# Designing a minibinder for ribosomal protein S1

The binder covers a two-part surface on 30S ribosomal protein S1 from Mycoplasmopsis felis: a C-terminal helix rich in hydrophobic side chains, and a group of strands and loops where charged and polar residues mix with nonpolar ones. The starting design has 76 residues and three helices. All structures and binding effects here come from computation, not experiment.

Target: MNYKKGDVVIAKIKSISQSDIKLITNTQSIFIITKSEITDFVDKKISSMFKLGQVVNFICLKFNKNTNQGFGSYKRNHPNEIQKQKSKNHHKLIETPNGFKNLYNYMMMFIENDNNK

Starting binder: SLSPREKFFTQLFRMSLTMTSAEARRLRRRLNRLMDGITRRYRGRRRRLSRRTRQFFADVRSMADQIVEEKREEEQ

Predicted structure:
């Protein structure tokens, strides 16, 4: 299946954590939406917004046909989750200086889990 | 509750949001070198990477290529 940036996607919530939700489409594609793309309101808990099996709509931000995985935004299709007031931006998130280290670690975890099968 | 594969691609996606085209090409090279090095280490120990791991590496190359192409287009 091929999704394009900007498409409205409908999918069922497969897992919920404190930092993201995972969804599966009827075409068996996986979408991940991180909390920053669910709501601008930091005090909202993802677990209070969604339930497993719930069908939701969202905007596709990126999809890769070969991985059959995409990334989405809930708030961009649900404007009440967008904060209109400008923050002072002094909580500018420091871009993680360990970005590649995290990629390396996740890759090693994948390989390790695969070897244990 | 994301798998290591899902965490990897989520991290790669998040990094891609702030990259220049040059940074994306450099990241692709680093990832390719990492994957090639792992493959060589397995071969040197007379082990083969599983089909699942080889497919994962192919998928990493695919997403890195996509990011590089998208950044190239944005600069045009």
């Amino acid at each position: 299946m091929n999704y394009k940036k900007g498409d409205v996607v409908i999918a069922k919530i497969k897992s919920i954590s404190q930092s993201d939700i995972k969804l599966i489409t009827n075409t068996q594609s996986i979408f991940i939406i991180t909390k920053s793309e669910i709501t601008d309101f930091v005090d909202k808990k993802i677990s209070s917004m969604f339930k497993l099996g719930q069908v939701v709509n969202f905007i596709c931000l990126k999809f890769n046909k070969n991985t059959n995985q995409g990334f989405g935004s809930y708030k961009r299709n649900h404007p009440n989750e967008i904060q209109k007031q400008k923050s002072k931006n002094h909580h500018k998130l420091i871009e993680t200086p360990n970005g590649f280290k995290n990629l390396y670690n996740y890759m090693m975890m994948f390989i390790e889990n695969d070897n244990n099968k | 509750s994301l798998s290591p594969r899902e965490k990897f691609f989520t991290q790669l996606f998040r990094m891609s949001l702030t990259m220049t085209s040059a940074e994306a090409r450099r990241l692709r090279r680093r990832l390719n070198r990492l994957m090639d090095g792992i493959t060589r280490r397995y071969r040197g120990r007379r082990r083969r990477l599983s089909r699942r791991t080889r497919q994962f590496f192919a998928d990493v190359r695919s997403m890195a290529d996509q990011i590089v192409e998208e950044k190239r287009e944005e600069e045009q």

Every mutation is in the binder. Each mutant is compared with the reference, meaning the best design so far.

## 1. T18→R

What does arginine do at this helix 1 position?

Prediction: The mutation is computed to be neutral. T18 only grazes target E95, and arginine, despite its complementary charge, finds no lasting partner.

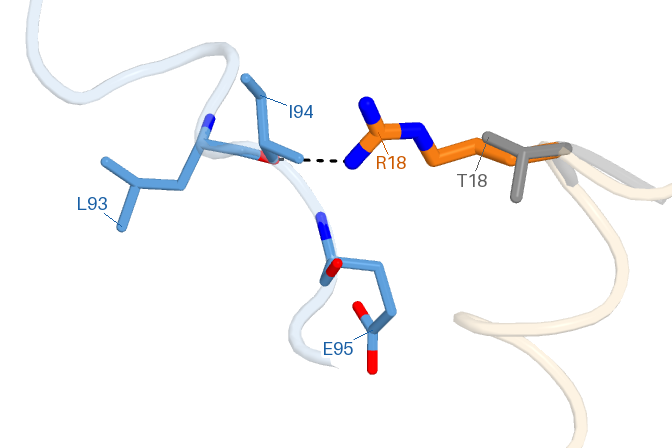
T18→R near target L93, I94 and E95, with the old side chain gray, the new one orange and target residues blue. Each close-up shows one of several predicted models, with close polar atoms joined by dashes; the discussion ignores those that don't recur across predictions.

## 2. F9→I

Can isoleucine replace this helix 1 ring?

Prediction: The swap is predicted to weaken binding and is dropped. I9 packs against target Q69 and F71, which F9 only brushes, but helix 3 loses hydrogen bonds to target N64 and the F63 backbone. Those losses may outweigh the closer packing.

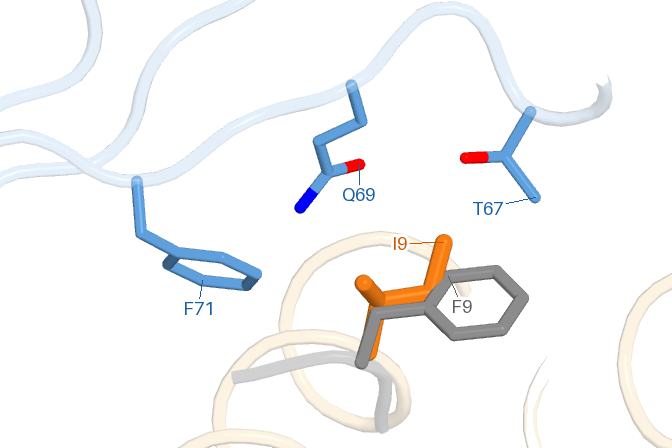
F9→I beside target T67, Q69 and F71.

## 3. E6→N/E70→W

What happens when glutamates in helices 1 and 3 become uncharged residues?

Prediction: By the model, this mutant is less likely to bind, so the reference stays. Salt bridges to target K22 and K62 vanish and the binder shifts, leaving N6 without a steady partner and W70 against target I10. Lost charge pairing is a plausible cause, though neither mutation is tested alone.

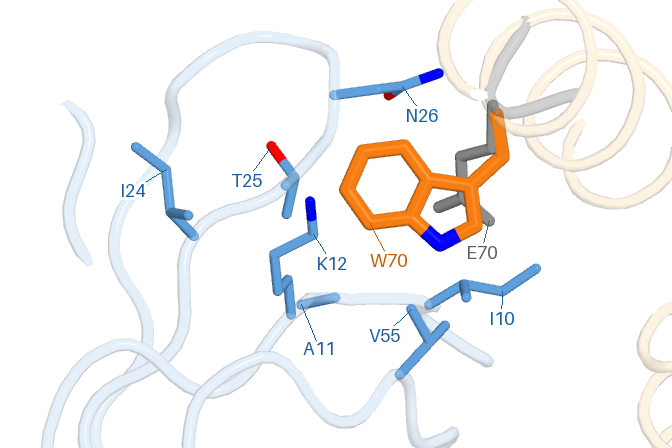
E70→W near target I10, with the old binder overlaid on the new pose.

## 4. F9→L/L31→H

How do leucine in helix 1 and histidine in helix 2 fare?

Prediction: Together they are predicted to be neutral and are not kept. L9 rests against target T67 and Q69, while H31 retains target F100 and adds L103. More contact need not mean a better design.

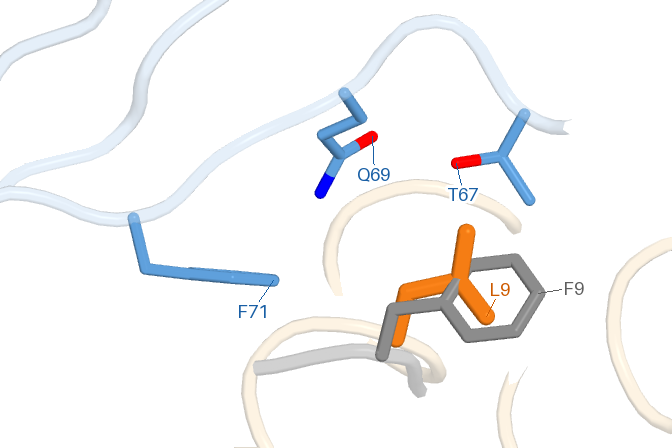
F9→L beside target T67, Q69 and F71.

## 5. F13→Y/L27→V

What follows from adding a hydroxyl in helix 1 and shortening a helix 2 side chain?

Prediction: The pair is predicted to strengthen binding and enters the reference. Y13 keeps target K62 and F71 but loses L61, and V27 eases away from target F100. Binder F9 now packs against target Q69, and binder L31 against target L103. This repacking may help, but the credit cannot be divided.

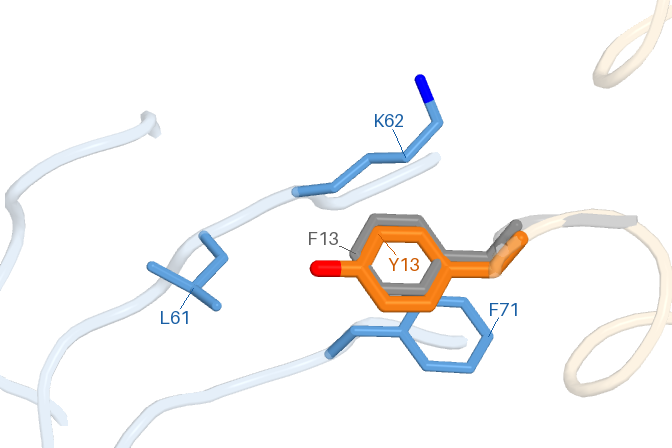
F13→Y beside target L61, K62 and F71.

## 6. T10→V/M63→W

What about valine in helix 1 with tryptophan in helix 3?

Prediction: The combination is computed to be favorable and is carried forward. Where M63 only skims the surface, W63 lies across target K62, F63, N64, Q69, G70 and F71 and hydrogen-bonds to target T67. Position 10 trades target F71 for I32, and binder R14 gains a salt bridge to target D20. The broad indole ring probably fills underused space, although valine may also contribute.

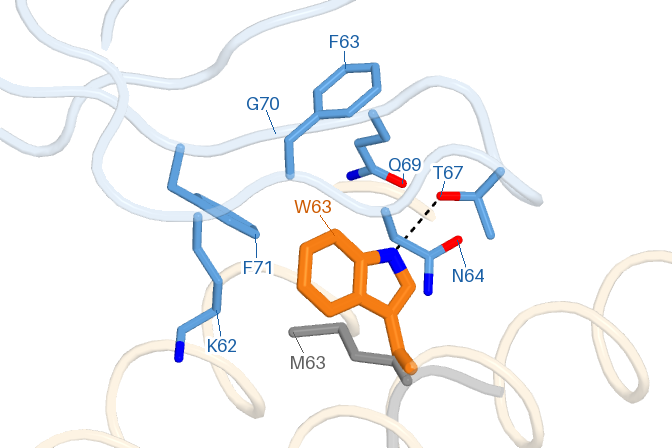
M63→W among target K62, F63, N64, T67, Q69, G70 and F71.

## 7. F9→S/R30→F

What if helix 1 loses a ring and helix 2 gains one?

Prediction: This is predicted to be strongly deleterious and is discarded. S9 scarcely reaches target Q69, while F30 keeps arginine's contact with target F100. Binder L12 loses target L103, and the salt bridge to target D20 breaks. Serine may be too small, but its effect is not isolated.

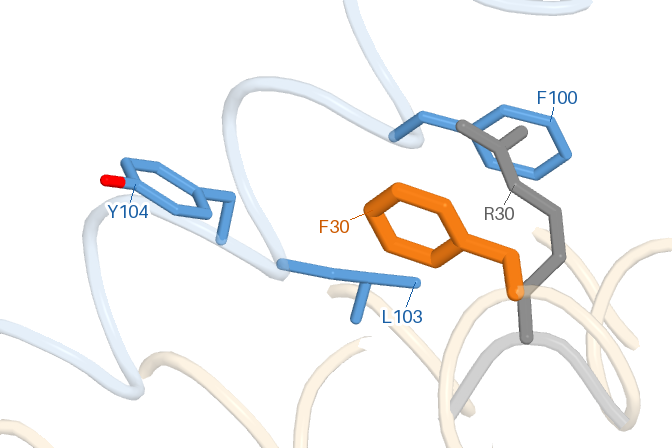
R30→F near target F100, L103 and Y104.

## 8. K7→R

Does the choice of basic residue matter here in helix 1?

Prediction: Modelled binding hardly changes, and lysine stays. Either long side chain can lie against target Y106.

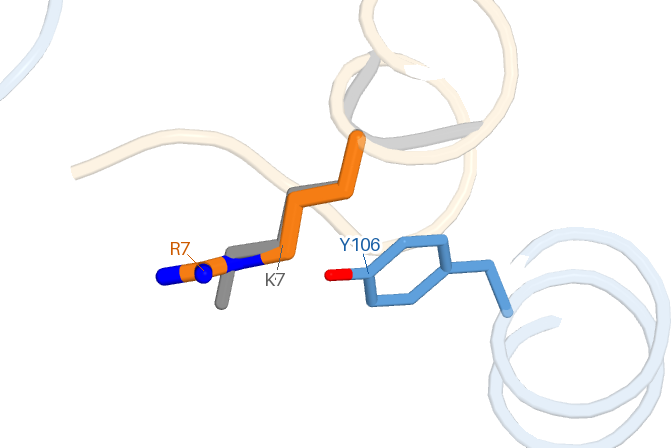
K7→R beside target Y106.

## 9. S3→N

How does asparagine fare in the N-terminal loop?

Prediction: It is computed to be neutral and is not adopted. Neither residue makes lasting contact with the target.

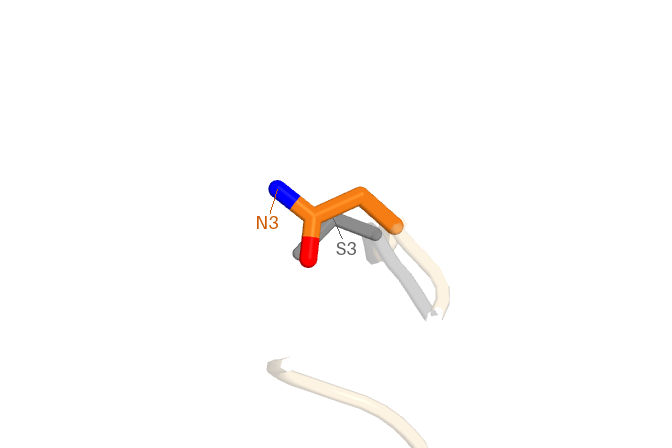
S3→N, with no target residue near enough to draw.

## 10. V10→H/R30→Y

Do new rings in helices 1 and 2 make a difference?

Prediction: The model finds this mutant about as likely to bind, so the reference holds. H10 exchanges target I32 for T34 and F71, and Y30 still meets target F100. New hydrogen bonds from binder S1 may offset lost links to target G99 and D20.

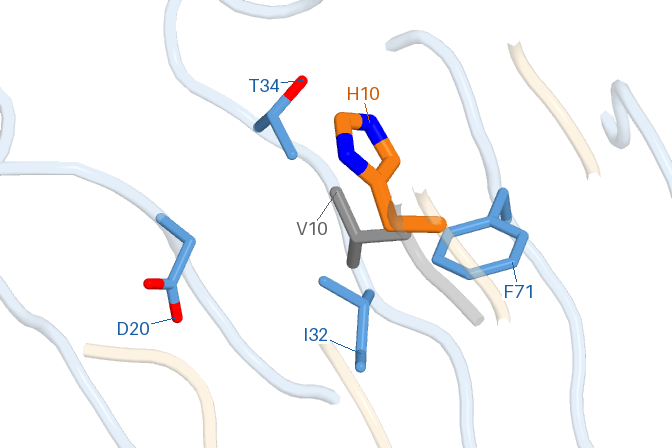
V10→H near target D20, I32, T34 and F71.

## 11. T18→G/Y42→F

What comes of removing a helix 1 side chain and a helix 2 hydroxyl?

Prediction: The computed effect is neutral, and neither change is kept. G18 gives up a faint contact with target E95, and F42 cannot hydrogen-bond to target N115. Both interactions appear dispensable.

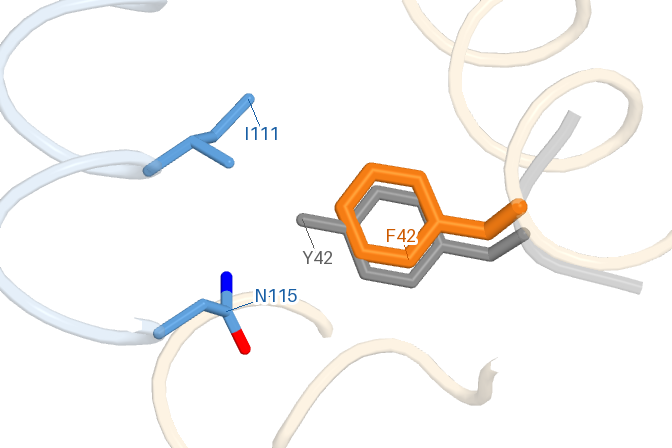
Y42→F beside target I111 and N115.

## 12. S1→A/E70→D

How does an N-terminal alanine combine with a shorter acid in helix 3?

Prediction: Predicted binding stays level, leaving the reference in place. Residue 1 remains peripheral, and D70 preserves the salt bridge to target K62, suggesting that either acid serves.

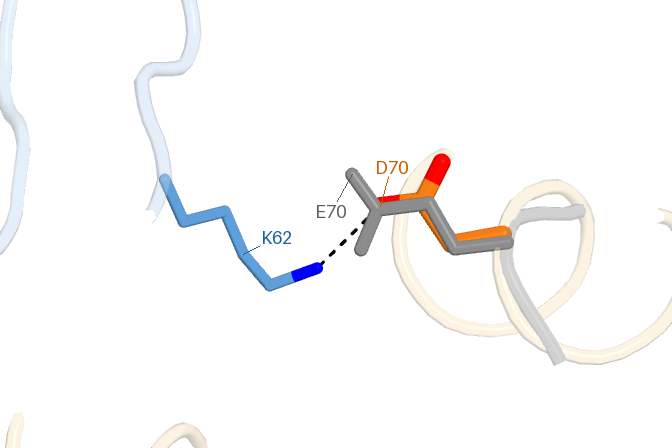
E70→D beside target K62.

## 13. V10→T/R14→Q

What if helix 1 regains its threonine and loses a positive charge?

Prediction: The pair is predicted to be neutral and is set aside. T10 returns from target I32 to F71, and Q14 forfeits the bridge to target D20. This points to W63 as the likelier source of mutant 6's gain.

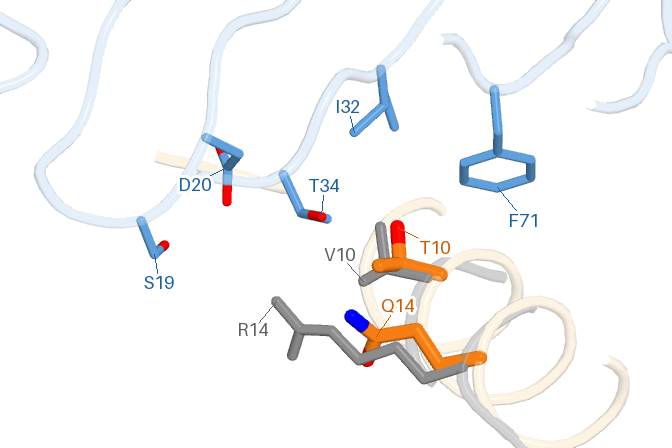
V10→T/R14→Q near target D20, I32, T34 and F71.

## 14. R14→S

What does serine alone do at position 14?

Prediction: Computed binding is much the same, and arginine stays. S14 has no steady target contact, so the bridge to target D20 seems to add little.

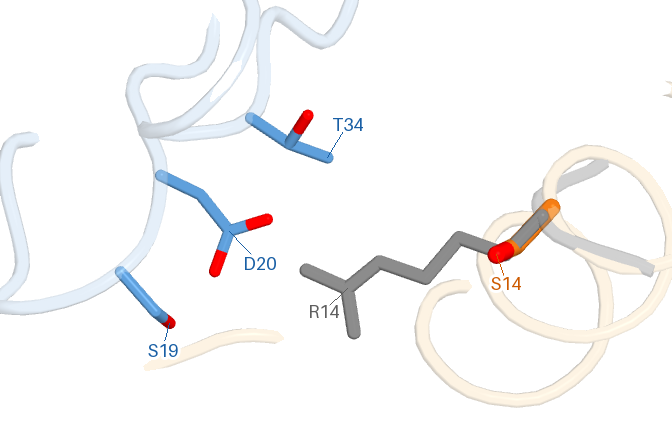
R14→S near target S19, D20 and T34.

## 15. R5→M/F56→Y

How does the target helix receive methionine from helix 1 and tyrosine from helix 3?

Prediction: The mutations are computed to be neutral and are not retained. Like their predecessors, M5 meets target F110 and Y56 meets target M107 and F110. Preserved nonpolar packing may explain the tolerance.

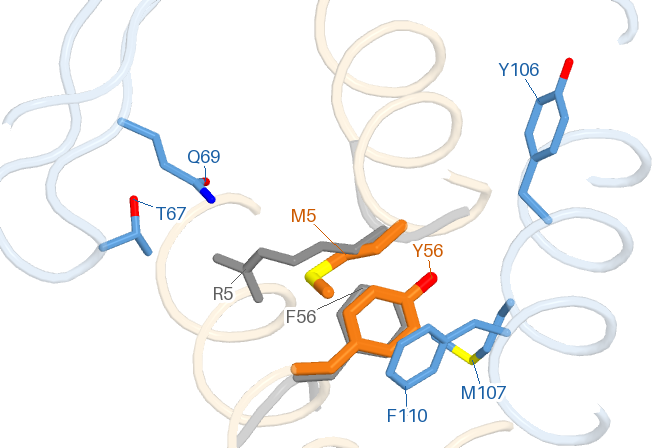
R5→M/F56→Y near target Y106, M107 and F110.

## 16. R52→E

What does reversing this helix 3 charge do?

Prediction: The reversal is predicted to be neutral, and the reference stands. A salt bridge to target D114 becomes a like-charge encounter, but arginine's proximity to positive target K117 also ends. The effects may cancel.

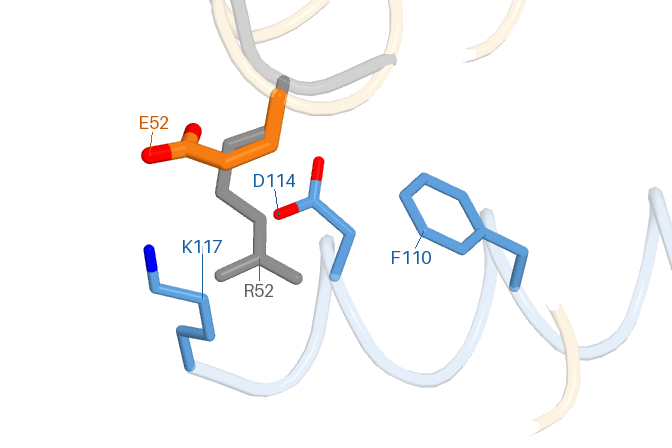
R52→E near target F110, D114 and K117.

## 17. E6→V/V10→Y

How do valine and tyrosine in helix 1 suit the target strands?

Prediction: They are predicted to weaken binding greatly and are rejected. V6 keeps target I32 but loses the K22 salt bridge, while Y10 moves to target T34 and F71. Histidine makes those same contacts in neutral mutant 10, so the lost charge is suspect, though tyrosine's bulk could also matter.

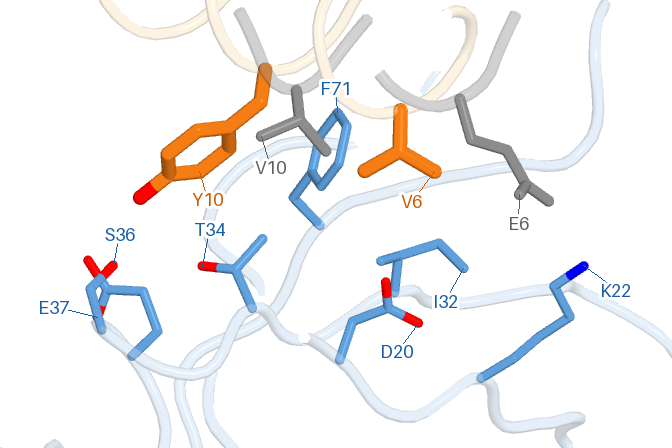
E6→V/V10→Y near target K22, I32, T34 and F71.

## 18. E6→D

What if position 6 keeps its charge on a shorter side chain?

Prediction: The mutation is predicted to be beneficial and joins the reference. Like glutamate, D6 packs against target K22 and I32 and forms the salt bridge to K22. The contacts do not explain the gain.

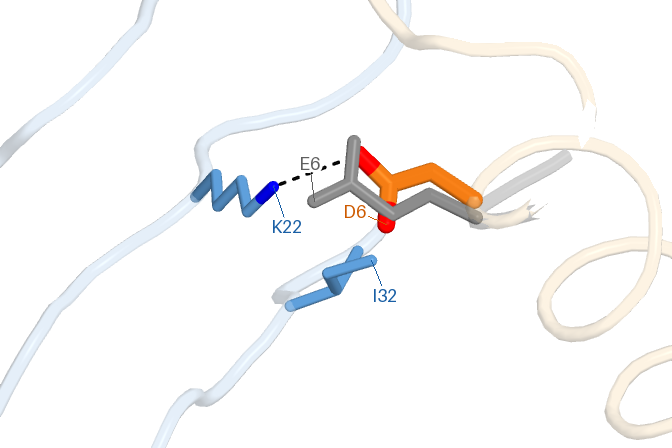
E6→D beside target K22 and I32.

## The resulting design

Mutant 18 is the best overall. It carries E6→D/T10→V/F13→Y/L27→V/M63→W and, by the model, is far more likely to bind than the starting design, with a confidently predicted interface.

Final binder: SLSPRDKFFVQLYRMSLTMTSAEARRVRRRLNRLMDGITRRYRGRRRRLSRRTRQFFADVRSWADQIVEEKREEEQ

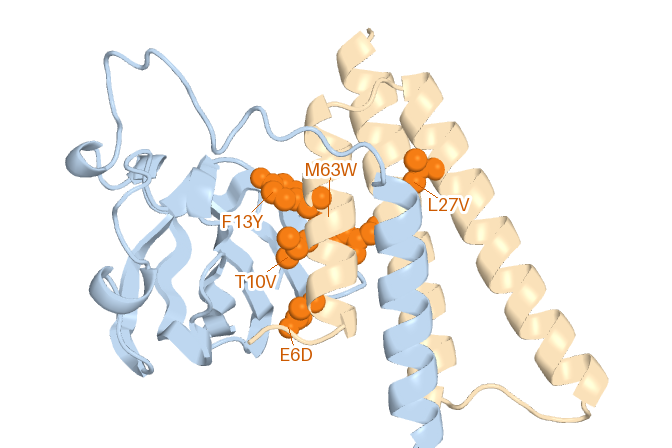
The final complex, with the target pale blue, the binder pale orange and the changed side chains as orange spheres.

## What this target wants

Along the target helix, the predictions favor a hydrophobic face. Binder F8, L12, M15, L31, L34, M35, I38, F56 and F57 cover a strip that includes target F100, L103, M107, F110 and I111. Most were never varied, so their importance is inferred from contacts.

On the strands, the predictions favor tryptophan at binder position 63, offering broad packing and a hydrogen bond, and an acid at 6, preferably aspartate, facing target K22. Either acid at binder position 70 pairs with target K62. Binder Y13 and V27 are favored as a pair, and position 9 appears to suit phenylalanine or leucine. Binder positions 3, 7, 14, 18 and 52 tolerate the substitutions tried.

The predictions argue against isoleucine at binder position 9. On the less direct evidence of double mutants, they also discourage serine there and removing the acids that face the target's lysines.